# Designing a minibinder against ribosomal protein uS5

How does a small protein grip a surface that mixes exposed backbone, hydrophobic patches and charged side chains? That is the problem posed by this site on bacterial small ribosomal subunit protein uS5. All structures and binding outcomes here are computed, with nothing measured at the bench.

Target: MIEIRRVTKVTKGGKRLKFRAVIACGNQKGEAGFGVGKASEVPEAIRKAREKANRNRMRISLKGTTIKSSVDAKYGASYVILKPAPKGHGLVAGKTMRAILEVFGVRDAVCKVIGSTSTINVLNATCKALKFMELKENKSVENPQS

Starting binder: SVIMKFFLLLLNENLSEEEFEKVIEEFVDEFVEKLKKRFKDISDKKIKKIKKQLKEVIKENYKEYLKEGFPVAYILFDADFDEDSQ

Here is the predicted structure of the unmutated complex.
């Protein structure tokens, strides 16, 4: 029990506290940036996340208020599925995917996460799926390979 | 490790300065309450520092995004203990 230092540090709590910020920004016209920042101090975590979001921008083509086609992708233990939806359907998504799609300007879509719902994994999986949508000609993406 | 996840929606609508201040205060108060519930040993001094830092940085980020033409921003904020088990 000589390593009581962990007990005292746990009871003091604040010394080991770390913050993680995930920032999503976008123009609601198909362009968005995403960043993750971690630090022992709040301002540094947010500043790092913002800088990364500004550098890590991507662009997608929208079909009105929805995405062009159904896409899916896996990142780590997270598997995400995104499907277009008619105008007025609304955005059916968990917190992380909702934030991502809203900054792109998507107002109608159906989204699902299978496996890990970790913010970072879902963010990366969603961005990967959207990149596949842009790279893989819309029409062929729905069924050809899975 | 104890993880708290917190979500802040930054609307791109033309919020007045008063409306923006209200949104920040509500977000920061909610985050601090959740932090205190999860980490009961955190001192009041540390809580005040986190609250002040968070308000300042959110205000700065919102103003910067308005200027840059990225009018919609979400901040997902989380806290955890770093488990450096020596």
């Amino acid at each position: 029990m000589i390593e009581i230092r962990r007990v005292t540090k746990v009871t003091k709590g604040g010394k080991r506290l770390k913050f993680r910020a995930v920032i999503a920004c976008g123009n609601q016209k198909g362009e968005a940036g995403f960043g993750v920042g971690k630090a022992s101090e709040v301002p540094e975590a947010i500043r790092k996340a913002r800088e990364k979001a500004n550098r890590n921008r991507m662009r997608i083509s929208l079909k009105g208020t929805t995405i062009k086609s159904s896409v899916d992708a896996k990142y780590g233990a997270s598997y995400v599925i995104l499907k277009p939806a008619p105008k007025g359907h609304g955005l059916v998504a968990g917190k992380t995917m909702r934030a991502i799609l809203e900054v792109f300007g998507v107002r109608d879509a159906v989204c699902k996460v299978i496996g890990s719902t970790s913010t970072i994994n879902v963010l990366n999986a969603t961005c990967k799926a959207l990149k596949f949508m842009e790279l893989k000609e819309n029409k062929s993406v729905e069924n050809p390979q899975s | 490790s104890v993880i708290m996840k917190f979500f802040l929606l930054l609307l791109n609508e033309n919020l007045s300065e008063e409306e923006f201040e209200k949104v920040i205060e509500e977000f920061v108060d909610e985050f601090v309450e959740k932090l205190k519930k999860r980490f009961k040993d955190i001192s009041d001094k540390k809580i005040k520092k986190i609250k002040k830092q968070l308000k300042e940085v959110i205000k700065e980020n919102y103003k910067e995004y308005l200027k840059e033409g990225f009018p919609v921003a979400y901040i997902l904020f989380d806290a955890d203990f770093d488990e450096d088990s020596q």

The binder pairs its second strand with a target strand and rests its second helix against a target helix. Each mutant is compared with the reference, the best design so far, and its mutations carry forward only if it improves on that design.

## 1. Q53Y

Problem: What happens when tyrosine replaces this second-helix glutamine?

Solution: Predicted binding is greatly reduced. Q53 hydrogen-bonds to target E41 and touches target V42 and P43. The mutant cannot be placed reliably, perhaps because the ring is too bulky here.

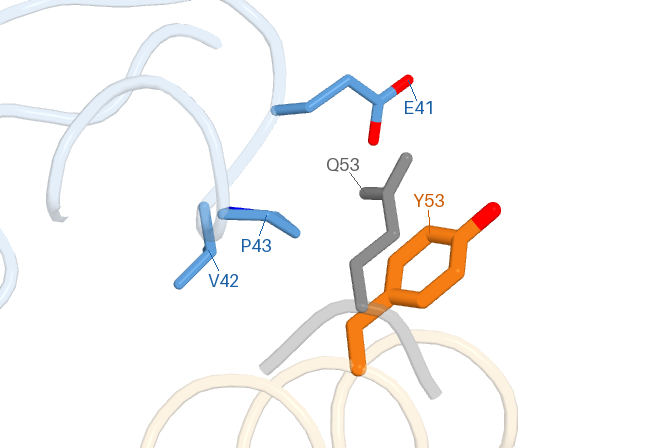
Q53Y beside target E41, V42 and P43, with the old side chain gray, the new orange and target residues blue. These views use one predicted model apiece and draw its polar contacts as dashes; the discussion ignores those that don't recur across predictions.

## 2. F31Y

Problem: Does adding a hydroxyl in the first helix matter?

Solution: The mutant is a poorer predicted binder, with an uncertain pose. F31 has no stable target contact, so the hydroxyl may disturb the binder's own packing.

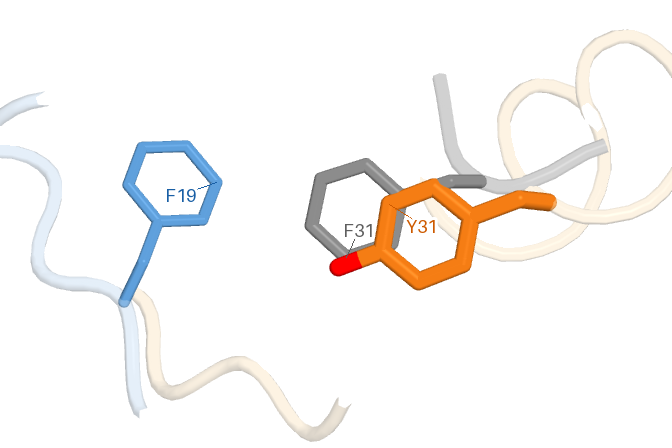
F31Y with target F19.

## 3. K5R

Problem: How does arginine compare with lysine in the N-terminal loop?

Solution: Predicted binding is essentially unchanged. K5 has no regular partner, and R5 only grazes target T117 and T119 as the binder shifts.

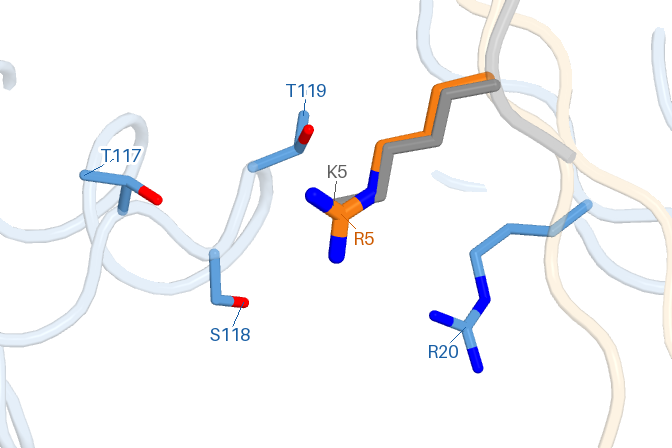
K5R with target R20, T117, S118 and T119.

## 4. Q53S

Problem: What about a small polar residue at position 53?

Solution: Serine underperforms in silico. It touches target P43 but loses target E41 and V42, probably for lack of reach. The salt bridge from binder K49 to target E41 also disappears.

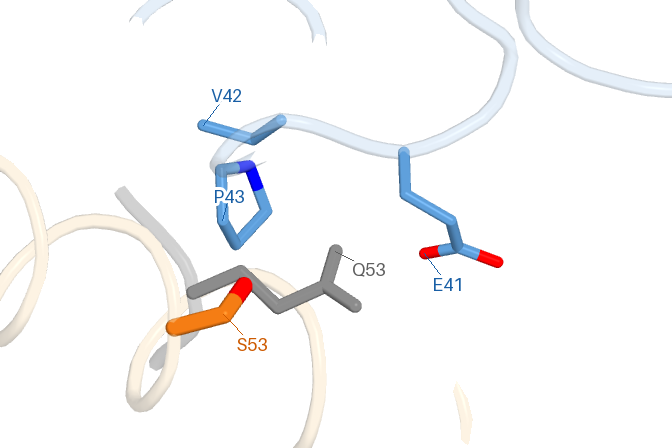
Q53S with target E41, V42 and P43.

## 5. L76F

Problem: What does an aromatic ring do at this second-strand position?

Solution: The prediction comes out about level. F76 keeps leucine's backbone bond and packing with target V22 and adds target T96, A99 and T119. More contact need not mean stronger predicted binding.

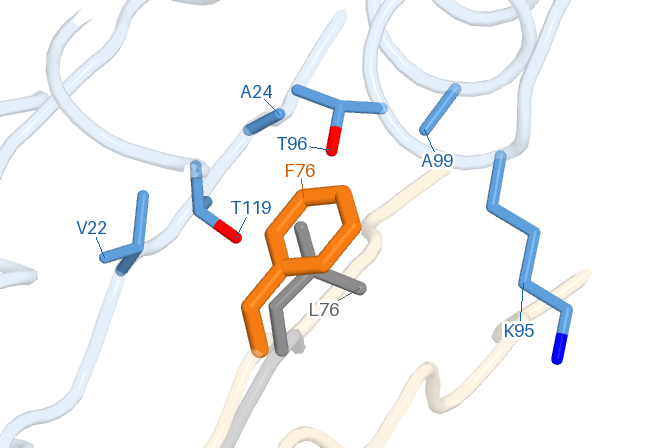
L76F with target V22, T96, A99 and T119.

## 6. E64D+Y74E+I75Q

Problem: What follows from shortening a helix acid and putting glutamate and glutamine into the second strand?

Solution: The mutant falls far behind in the prediction, with no dependable pose. In the reference, E64 touches target R50, Y74 meets target A99, E102 and V103, and I75 covers target I23. Lost hydrophobic packing is plausible, but no mutation is isolated.

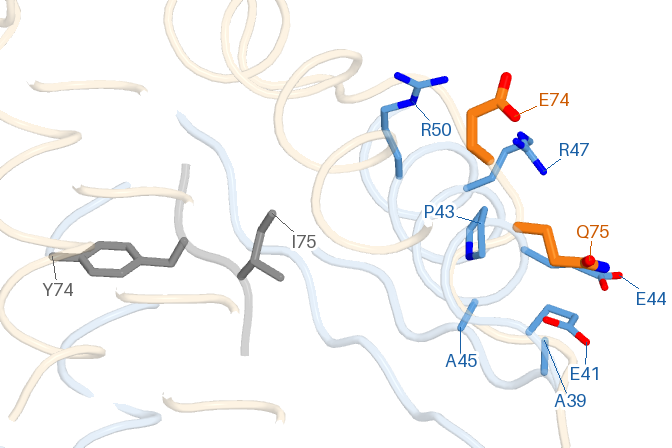
Y74E+I75Q laid onto the reference pose, with target E41, P43, R47 and R50.

## 7. L9R+D78R+A79K

Problem: How does the binder respond to positive charges in its strands?

Solution: They are predicted to weaken binding greatly, and the pose becomes uncertain. L9 has no steady partner, but D78 forms a salt bridge with target R20 and A79 touches target F19. Repulsion from this basic target strand may contribute.

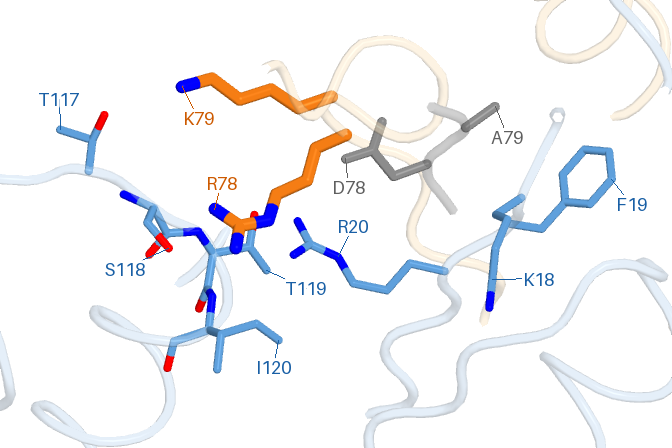
D78R+A79K laid onto the reference pose, with target K18, F19 and R20.

## 8. F77Y

Problem: What does a hydroxyl do midway along the second strand?

Solution: Predicted binding is reduced. F77 nestles among target F19, A21, V42 and I46, whereas Y77 makes only glancing contacts in a shifted pose. This hydrophobic pocket probably cannot satisfy a buried hydroxyl.

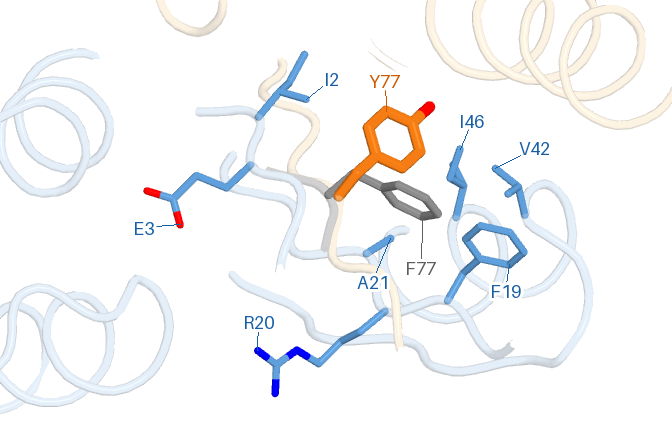
F77Y with target F19, A21, V42 and I46.

## 9. I75V

Problem: Does removing one carbon from the second strand register?

Solution: Valine comes out behind in the prediction. Both residues touch target I23, and although the pose moves, the contacts offer no clear explanation.

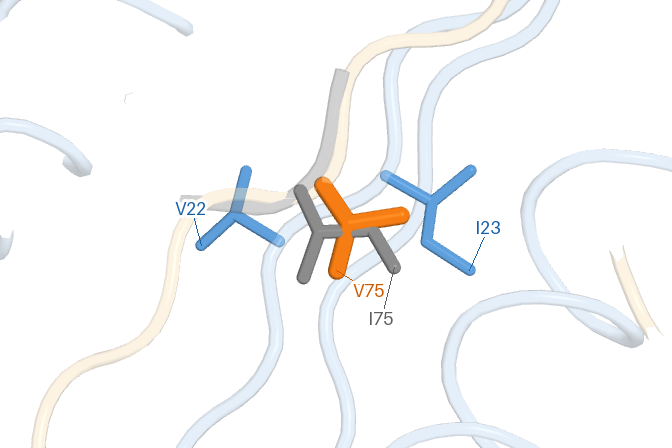
I75V with target V22 and I23.

## 10. V57F

Problem: What if this second-helix valine grows into phenylalanine?

Solution: The result is a far poorer predicted binder, with no reliable placement. V57 sits against target P43 and I46, where a ring probably forces the helices apart.

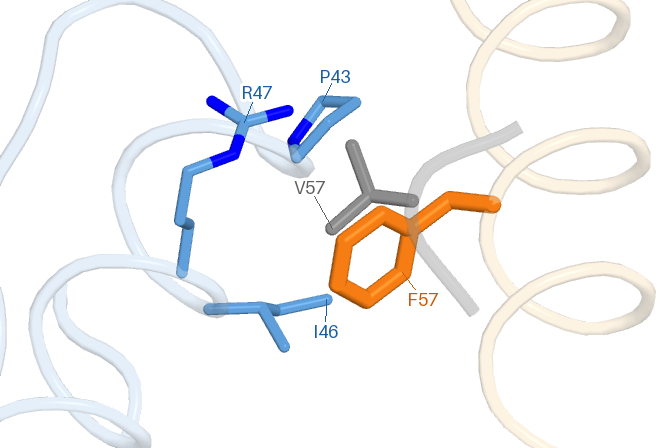
V57F with target P43, I46 and R47.

## 11. V57A

Problem: What if the same valine shrinks to alanine?

Solution: Predicted binding is improved, and V57A enters the reference. Alanine keeps target I46 while losing target P43. Together with the phenylalanine result, this suggests that space between the helices is tight.

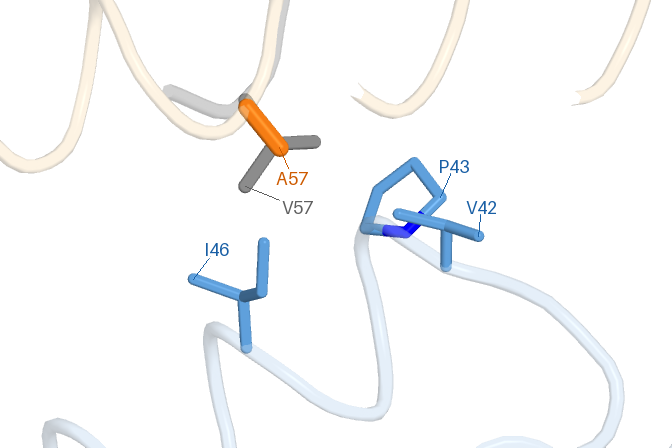
V57A with target V42, P43 and I46.

## 12. E64Q+F70W+E83K

Problem: What comes of neutralizing a helix acid, enlarging a loop aromatic and reversing a tail charge?

Solution: The combination underperforms in silico. Q64 loses the salt bridge to target R50, K83 loses target K15, and W70 trades target N27 for C25 and A32. The pose shifts too, and the effects cannot be separated.

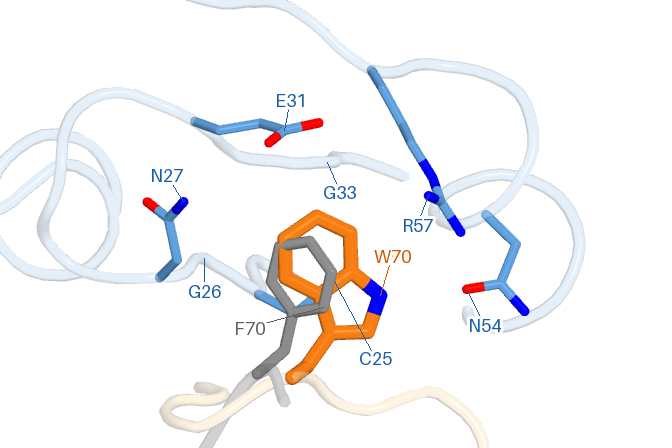
F70W with target C25, G26, N27, E31 and R57.

## 13. F6Y

Problem: How does a hydroxyl fare in the N-terminal loop?

Solution: It makes little difference to predicted binding. Either ring lies against target K95, and the hydroxyl finds no new partner.

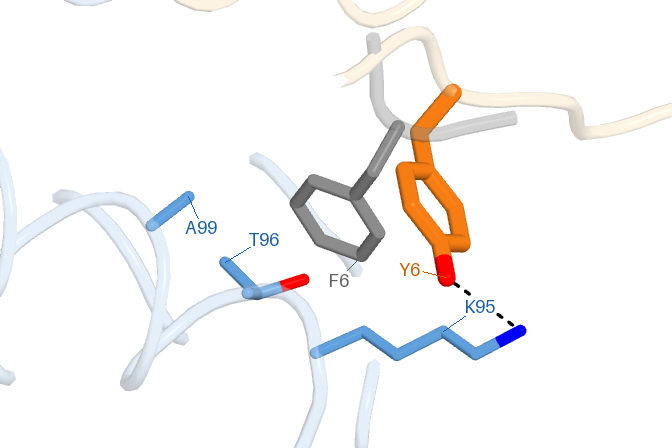
F6Y with target K95, T96 and A99.

## 14. L8Y

Problem: What happens when tyrosine replaces this first-strand leucine?

Solution: The mutant outperforms the reference in silico and replaces it. L8 has no lasting contact, whereas Y8 reaches target K95 and hydrogen-bonds to target T96, apparently extending the interface. In the shifted pose, binder A57 also meets target P43.

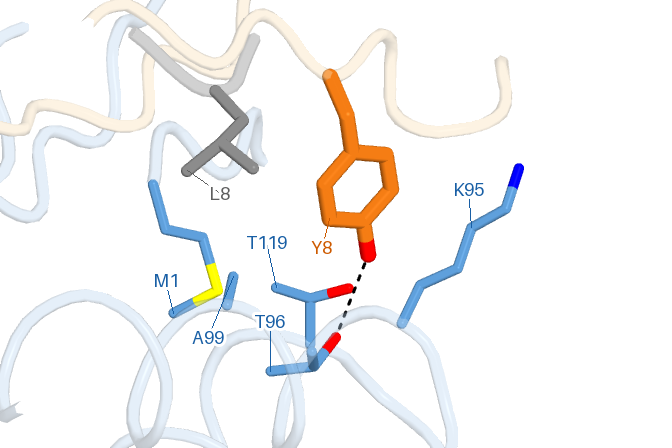
L8Y with target K95, T96 and A99, the old binder laid onto the new pose.

## 15. I3V

Problem: Does trimming a loop residue near the N-terminus matter?

Solution: It is predicted to weaken binding. I3 has no consistent partner, V3 merely brushes target R20, and binder A73 loses target C25. These small changes leave the cause unclear.

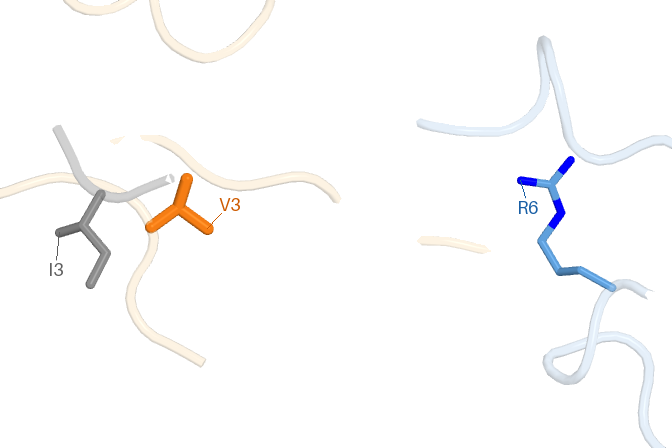
I3V with target R6.

## 16. Y8F

Problem: What if position 8 keeps its ring without the hydroxyl?

Solution: Predicted binding is reduced. F8 touches target K95, T96 and A99 but cannot make tyrosine's hydrogen bond, and binder N61 loses target R50. The hydroxyl seems to help seat the binder.

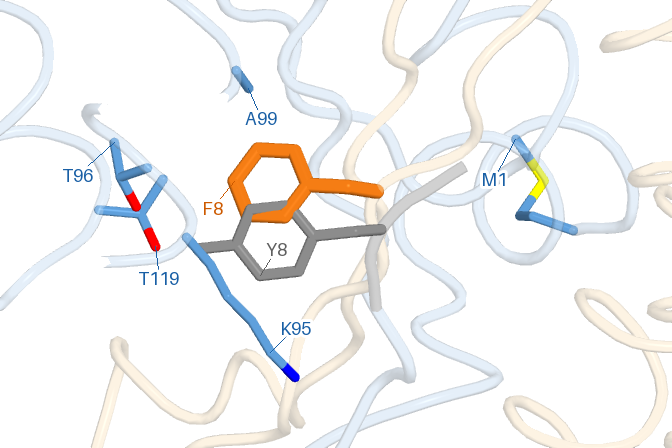
Y8F with target K95, T96 and A99.

## 17. F81G

Problem: What follows from deleting the side chain that ends the second strand?

Solution: The mutant roughly ties in the prediction. F81 rests on target K15, R16 and L17, while glycine only skims the last two. A new contact between binder L35 and target L17 may compensate.

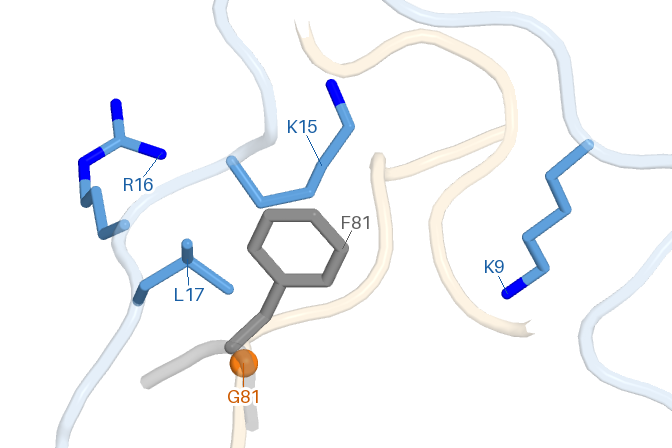
F81G with target K15, R16 and L17.

## 18. Y65F+Y74I+L76Q

Problem: How does removing a second-helix hydroxyl combine with isoleucine and glutamine in the second strand?

Solution: The mutant is a better predicted binder and becomes the reference. F65 keeps target I23 and R50 and adds target C25. I74 retains target A99 and V103 but loses target E102, while Q76 gains a hydrogen bond to target R20. Both keep their backbone pairing. As the pose shifts, binder E68 forms a salt bridge with target R50. No single mutation can take the credit.

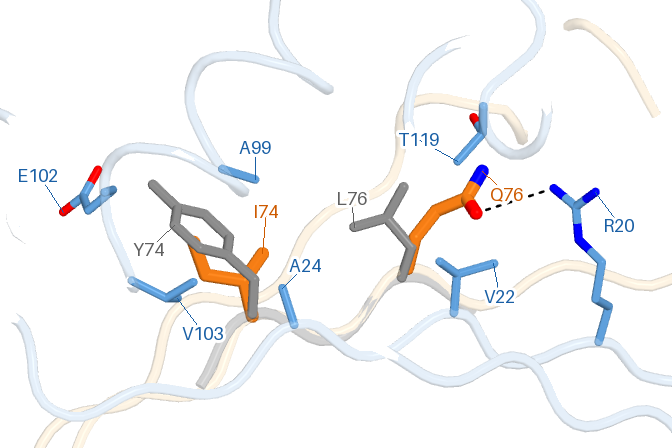
Y74I+L76Q with target R20, V22, A99, E102 and V103.

## 19. S1Y+F70K+D82E

Problem: What do a terminal tyrosine, a loop lysine and a longer tail acid do together?

Solution: Predicted binding is sharply reduced. Position 1 stays free, and E82 gains a salt bridge to target R16. However, F70 spans target C25, G26, E31, A32 and R57, whereas K70 scarcely reaches target G26. The binder moves, and its F65 loses target I23 and C25. Lost aromatic packing is a likely cause, though it is not tested alone.

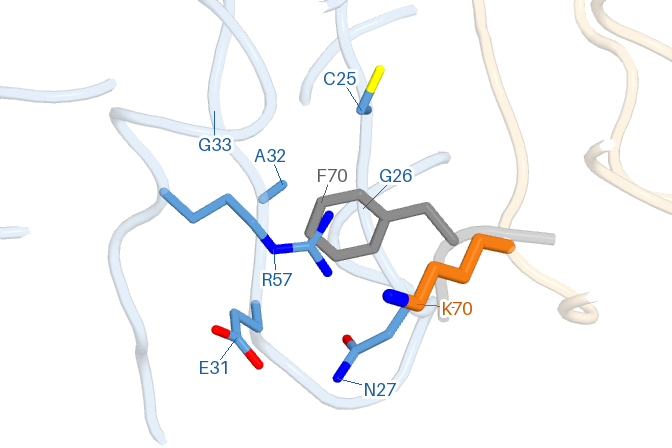
F70K with target C25, G26, E31, A32 and R57.

## What the target wants

The best design, a far better predicted binder than the start, carries L8Y+V57A+Y65F+Y74I+L76Q.

Final binder: SVIMKFFYLLLNENLSEEEFEKVIEEFVDEFVEKLKKRFKDISDKKIKKIKKQLKEAIKENYKEFLKEGFPVAIIQFDADFDEDSQ

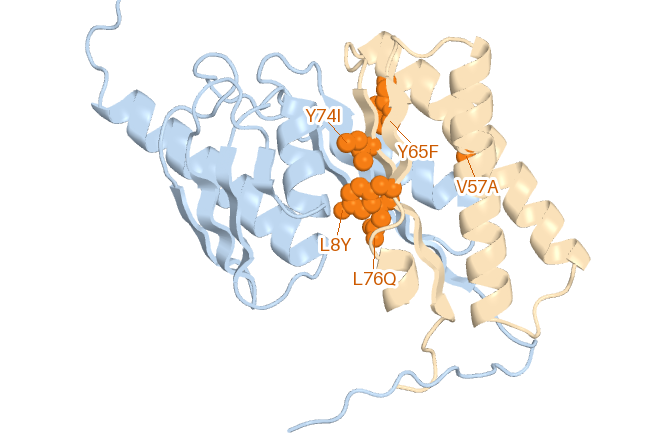
The final complex, with the target pale blue, the binder pale orange and mutated side chains as orange spheres.

The predictions favor a binder whose residues 72 to 82 pair, backbone to backbone, with the target from G26 to R16. Hydrophobic side chains support this pairing: F77 in the pocket around target F19, I75 and F65 on target I23, and F70 near target C25. Polar partners meet the target's arginines, with binder Q76 and D78 at R20 and binder N61 and E68 at R50.

Elsewhere on the binder, the predictions prefer a small residue at 57, glutamine over serine or tyrosine at 53, and tyrosine at 8, although the earlier hydrogen bonds of Q53 and Y8 are absent from the final model. Positions 5, 6, 76 and 81 tolerate the replacements tried. The predictions argue against bulk at 57, hydroxyls on F31 or F77, and shortening I3 or I75. Less directly, the combined mutants caution against putting charges on hydrophobic contacts or positive residues opposite the target's basic strand.